A phenylalanine near the C-terminus marks this site on a LytR/AlgR family response regulator transcription factor from Paenibacillus. The binder is a 115-residue nanobody, numbered sequentially along its chain. Every effect described here is judged from a predicted interface, so structures and outcomes alike are computed, not measured.

Target: MAICINNPALSKEISNRLRQCCFPNGIQVSITYHNENSLLREMSSGKYDLIFLHVNIPRQQALQIVEKSNVNVIFVCTCLTVSFYSDLGAFDNVIFLKEPSIKDNICVLVNETLRLKSIREREVLLIKNQHGIFKVRLCDILFLENHDKSIHIHTQTEAITSFSTMKEYECKLVNHGFYRCHTSYIVNTNYIASIQANVLSLINNQTIPISRYRKKGLLETYSFHGVM

Starting nanobody: EVQLVESGGGLVQTGDSLRLSCAASGSTFLIIKMAWFRQAPGKQRELVARVKKNGGTYYADFAKVRFTISRDTAKQTVYLQMSSLRPEDTAVYYCAVRLLRVTYWGQGTQVTVSS

A model of the two together, with the target as the first chain:
Amino acid sequence: MAICINNPALSKEISNRLRQCCFPNGIQVSITYHNENSLLREMSSGKYDLIFLHVNIPRQQALQIVEKSNVNVIFVCTCLTVSFYSDLGAFDNVIFLKEPSIKDNICVLVNETLRLKSIREREVLLIKNQHGIFKVRLCDILFLENHDKSIHIHTQTEAITSFSTMKEYECKLVNHGFYRCHTSYIVNTNYIASIQANVLSLINNQTIPISRYRKKGLLETYSFHGVM
Amino acid sequence: EVQLVESGGGLVQTGDSLRLSCAASGSTFLIIKMAWFRQAPGKQRELVARVKKNGGTYYADFAKVRFTISRDTAKQTVYLQMSSLRPEDTAVYYCAVRLLRVTYWGQGTQVTVSS
């Protein structure tokens, strides 16, 4: 877990409470302390299960952390401003924890966020190709591409070739927040950073084209499964 | 874990009204969004309407005038009020709930609109 809280007393209270929590399966808490700049540098490493921030963080840095994070972010607050809540409260990976509730609620909240993360990570795709059968977690897939009669399944680190068809993957992934936005592309809407007239951008800055007749379905899928 | 119980589907005539409900139970305190989807035979599943925790709604174009989504936060129940039903509204209607990037789906309820 990462803690990025400028108040040392609050940061210590949170870390002490987290160490007292009963986590299932003998899970032990590893806590790393950050400022905003060190967290932004380190969070792409994928080593955090959960991030704690305080609402006194500069708004633009908070948005960068939330938009680029593949994990849940808990904002600790005394109160919320209307603009802070409207900007960040719309994200699917953001939770607010009021400071008076830390004592009673932090362990239950953290246990539920870890359980939901574990459920998400158990969902896998089996991929057959000339080299064998491969397991890939759905949460690691950014998009699928049809290129030269071959399907390429793109994760953050690699692409895996598949013998299956776009139609087969469209059917397998329809309930998991994936959408066939183009005849040659299926996108994971959880990783969309922006949607424009004819293209979308992913959080890794990859651009994916959108077919005219598929844009309505993309927006509908994104309205429920997307970050906002 | 979350469990979804759908009700209210059935056979109706053109012009009738129908109310679907979906009750969520279990670990529901992290539910961010609730929605209704539909799937007609041979077609892709499509969003009908979605309601956020803050009350914000979204409707597909075909639903904007004739359908209303609402949420009872105390019961963790989502409703779809359907009015002026047409034969093209015939589909399996699915409840969905969104929790921290995890989605739970209902089993679906059949709505059939005869001419």

That phenylalanine, target F224, is surrounded by binder K33, A35, F37, R50, A96, R98 and T103. Nearby, CDR1 and CDR3 lie against the target helix bearing E112 and L116. Each variant is compared with the template, the best design so far.

## Variant 1: A35F

A35F ranks lower. The CDR1 alanine packs against target F224, while the variant has no reliable pose. A second ring probably cannot fit in this crowded spot.

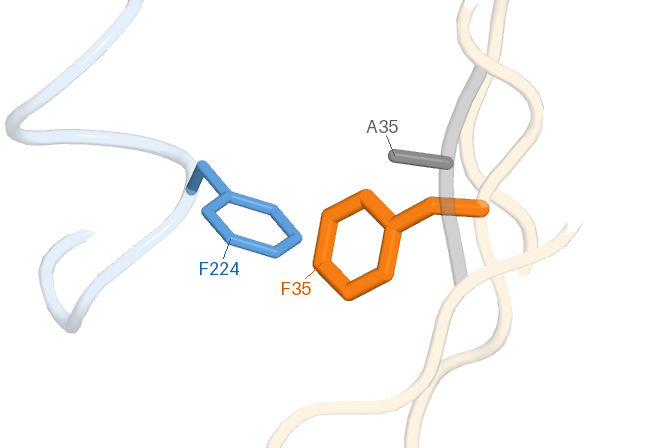
A35F beside target F224, with the old side chain gray, the new one orange and target residues blue. Only one of the repeated predictions is pictured each time, with dashes for its possible hydrogen bonds; the text follows the consensus of the predictions, so the two can differ.

## Variant 2: K33V

With K33V, predicted binding is reduced. The CDR1 lysine forms a salt bridge with target D92, packs on F224 and hydrogen-bonds to the backbone of S223, F224 and G226. The variant cannot be placed confidently, plausibly because valine has neither the reach nor the charge for those bonds.

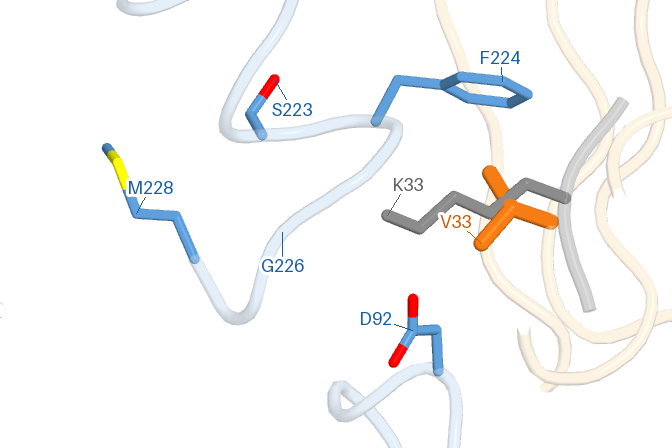
K33V with target D92, S223, F224 and G226.

## Variant 3: A96R/L100S

A96R/L100S ranks far lower. In the template's CDR3, A96 touches target F224 and L100 rests on N72, I95, T113 and L116. No dependable pose emerges. Arginine may crowd F224 and serine may leave a largely hydrophobic patch uncovered, but their effects cannot be separated.

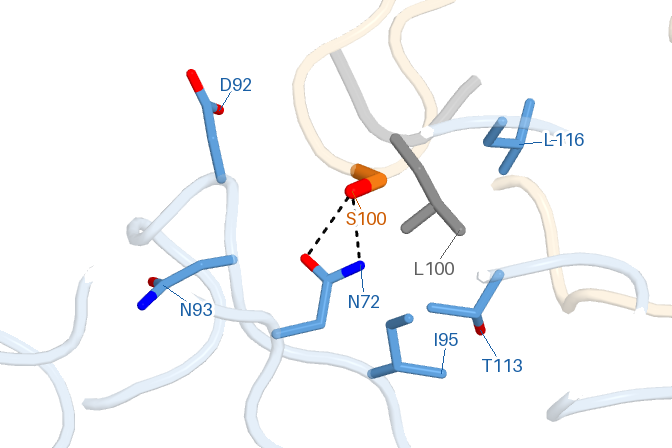
L100S with target N72, I95, T113 and L116.

## Variant 4: S27G/Y58N

S27G/Y58N is expected to be a weaker binder. S27 in CDR1 only grazes target E112 and R115, while Y58 in CDR2 packs on S223. The variant's pose is uncertain, and either lost ring packing or a more flexible CDR1 could be responsible.

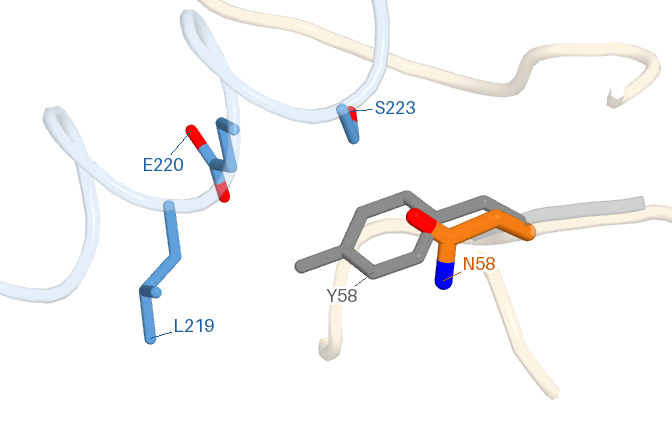
Y58N, laid onto the earlier design's pose, with target L219, E220 and S223.

## Variant 5: A35V/L99V

Predicted affinity falls with A35V/L99V, again without a reliable pose. Valine adds bulk where A35 meets target F224 and shortens the CDR3 side chain that reaches L116. This fits tight space at position 35, though L99V may contribute.

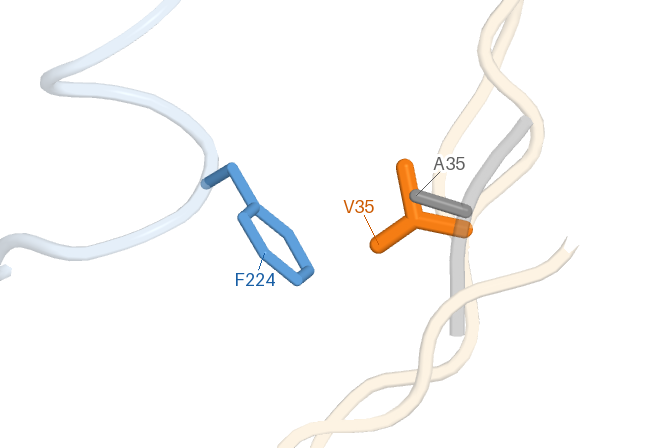
A35V beside target F224.

## Variant 6: R98K/L100F

R98K/L100F ranks higher and becomes the template. K98 keeps the arginine's packing on target F224 and H225 and its bond to the H225 backbone, but gives up the D92 salt bridge and a hydrogen bond to N190. F100 retains N72, I95 and L116, trading T113 for L109 and E112. The ring may fill this patch better, although neither mutation is tested alone.

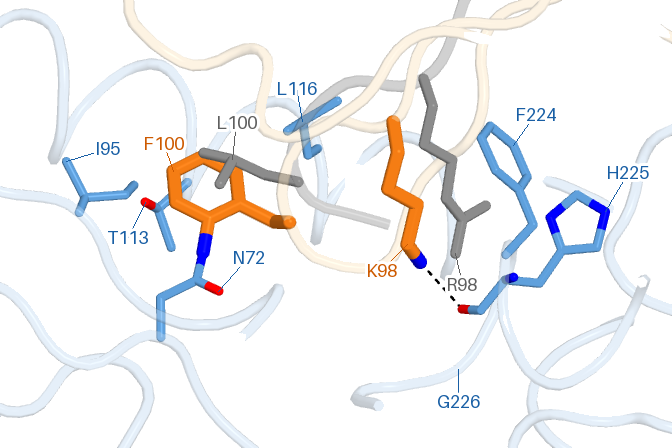
R98K/L100F with target N72, I95, L116, F224 and H225.

## Variant 7: L99Y/T103P

Predicted binding is greatly improved by L99Y/T103P, and both mutations are carried forward. L99, by now only brushing target L116, gives way to a tyrosine packed on E112. P103 loses the threonine's hydrogen bond to H225 but packs on both F224 and H225, and may stiffen CDR3.

Elsewhere, binder F29 gains target I95 and L97, and the L47 backbone bonds to E220, while contacts from binder E1, L30 and Y58 are lost. The gain may reflect this wider resettling and belongs to the pair.

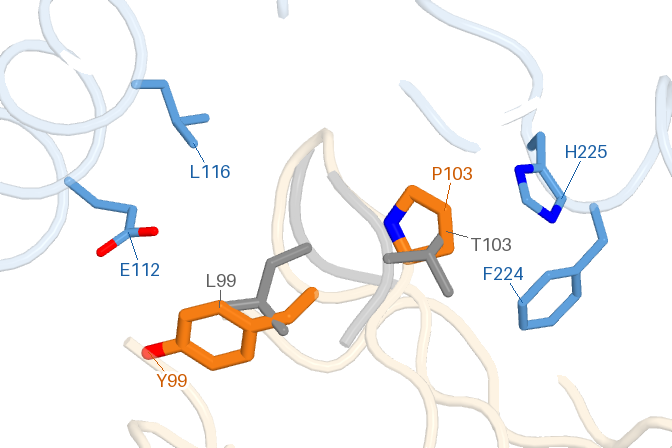
L99Y/T103P with target E112, L116, F224 and H225.

## Variant 8: N54I

N54I ranks lower. The CDR2 asparagine scarcely meets target G89 and A90, whereas isoleucine packs on Y85 and G89. However, binder R50 loses F224, and K53 and R101 lose their bonds to the backbone of target V94 and D49. The new peripheral packing seems to cost more than it brings.

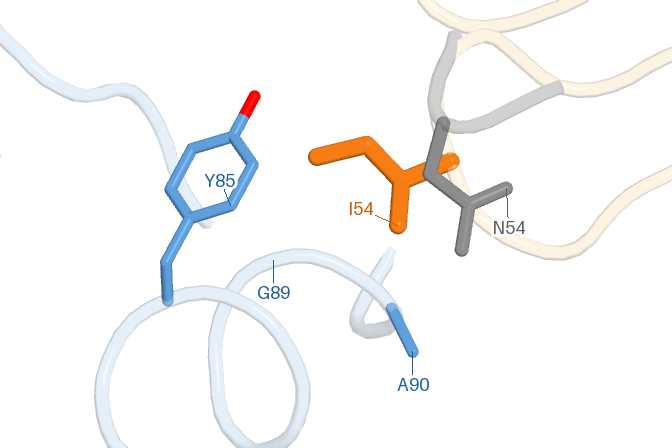
N54I with target Y85, G89 and A90.

## Variant 9: N54T/A96L

For N54T/A96L, predicted affinity falls. T54 also reaches target Y85 and G89, and L96 still packs on F224. Binder K98 gains a salt bridge with D92, but F37 loses F224, and R101 loses its D49 bond and sits near the like charge of target R120. Leucine may crowd out F37, or a branched residue at 54 may again be unfavorable.

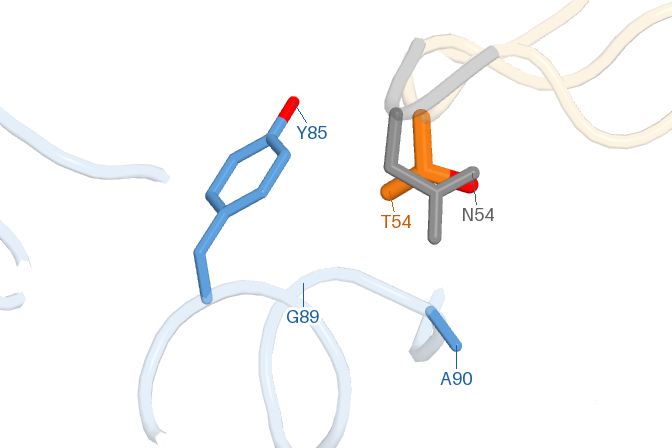
N54T with target Y85, G89 and A90.

## Variant 10: K53R/K98Y

K53R/K98Y is expected to bind more weakly. In CDR2, K53's bond to the target V94 backbone gives way to slight contact with I95. Y98 packs on T221 and bonds to its backbone, replacing the lysine's bond to the G226 backbone. The pose shifts: CDR1 gains backbone bonds to E112, but binder F29 loses I95 and K33 loses S223 and F224. Those losses probably matter, whichever mutation causes them.

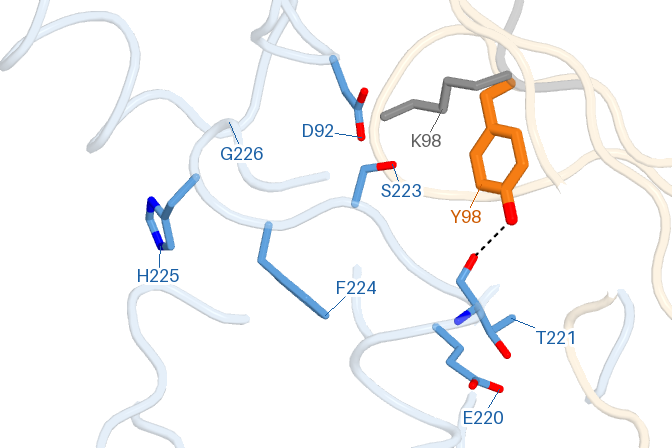
K98Y with target T221, F224, H225 and G226.

## Variant 11: R50Y

R50Y ranks far lower. The CDR2 arginine packs on target F224, while tyrosine makes only glancing contact with it and S223. Bonds from binder L47, K52 and K98 to target E220, A90 and G226 also disappear, despite new contacts with H225 and E112. A long, flexible chain appears to follow the F224 ring better than a rigid aromatic does.

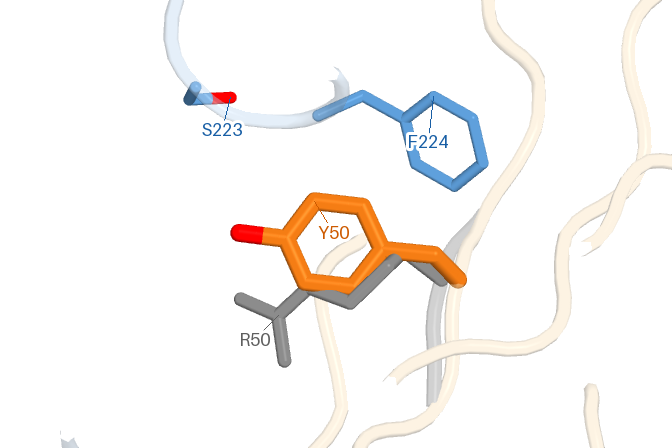
R50Y with target S223 and F224.

## Variant 12: F29A

Predicted affinity falls sharply with F29A. In the template, this CDR1 ring covers target I95, L97, N105, V108 and L109. Alanine is too small to span that mostly hydrophobic surface, and no trustworthy pose remains, suggesting that F29 is an anchor.

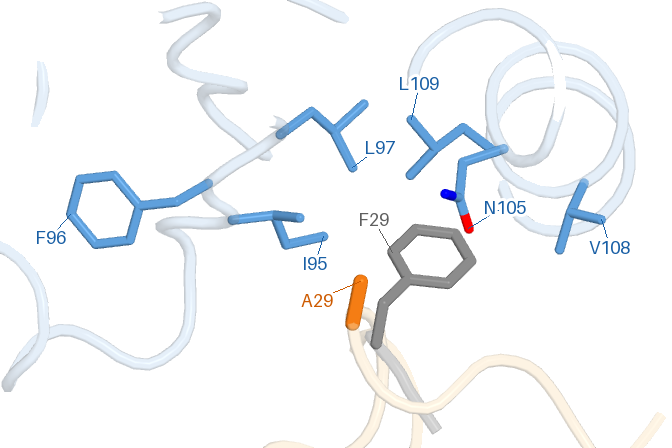
F29A with target I95, L97, N105, V108 and L109.

## Variant 13: K33L/R101P

K33L/R101P is expected to be a much weaker binder. L33 keeps contact with target F224 but loses the D92 salt bridge and the S223 backbone bond. In CDR3, R101 bonds to N72 and the D49 backbone and packs on L116, whereas proline only skims N72, F224 and H225. Binder A35 and R50 also lose F224. Both mutations remove polar links, so either could drive the drop.

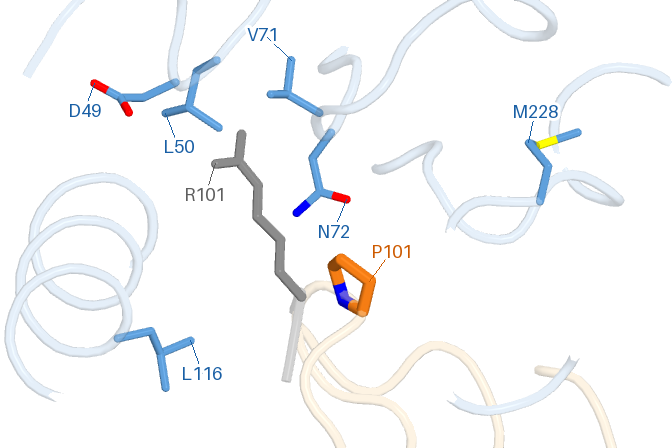
R101P with target D49, N72 and L116.

## Variant 14: V102R

V102R ranks higher and is kept. The CDR3 arginine preserves valine's packing on target L116, extends it to I119 and forms a salt bridge with E123. A hydrocarbon stem with a charged tip appears to suit this surface, outweighing the lost bond between binder K52 and the target A90 backbone.

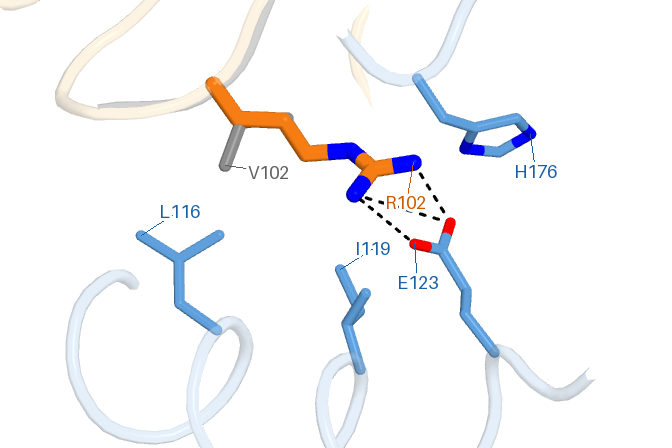
V102R with target L116, I119 and E123.

## What the target wants

The best design, R98K/L99Y/L100F/V102R/T103P, ranks far higher than the start and has a confidently predicted interface.

Final nanobody: EVQLVESGGGLVQTGDSLRLSCAASGSTFLIIKMAWFRQAPGKQRELVARVKKNGGTYYADFAKVRFTISRDTAKQTVYLQMSSLRPEDTAVYYCAVKYFRRPYWGQGTQVTVSS

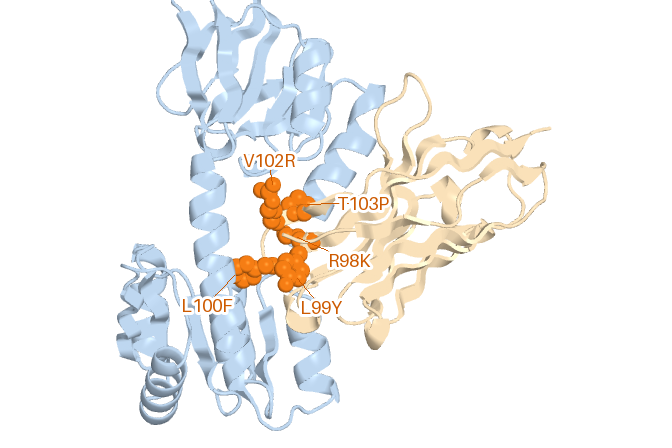
The final complex, with the target pale blue, the binder pale orange and side chains that differ from the start as orange spheres.

The predictions favor a close fit around target F224: small alanines at binder 35 and 96, the F37 ring, the long chains of K33, R50 and K98, and proline at 103. They also favor aromatics on the neighboring strand and helix, with binder F29 over target I95, L97 and V108, F100 between I95 and L116, and Y99 against E112. Long basic side chains supply polar links: binder K33 to target D92, R101 to D49 and N72, and R102 to E123.

The predictions disfavor added bulk at binder 35, a shortened side chain at 29, loss of the lysine at 33, tyrosine at 50 and peripheral packing at 54 that disturbs central contacts. The preferences at 96, 98 to 101 and 103 rest on paired mutations and are less certain.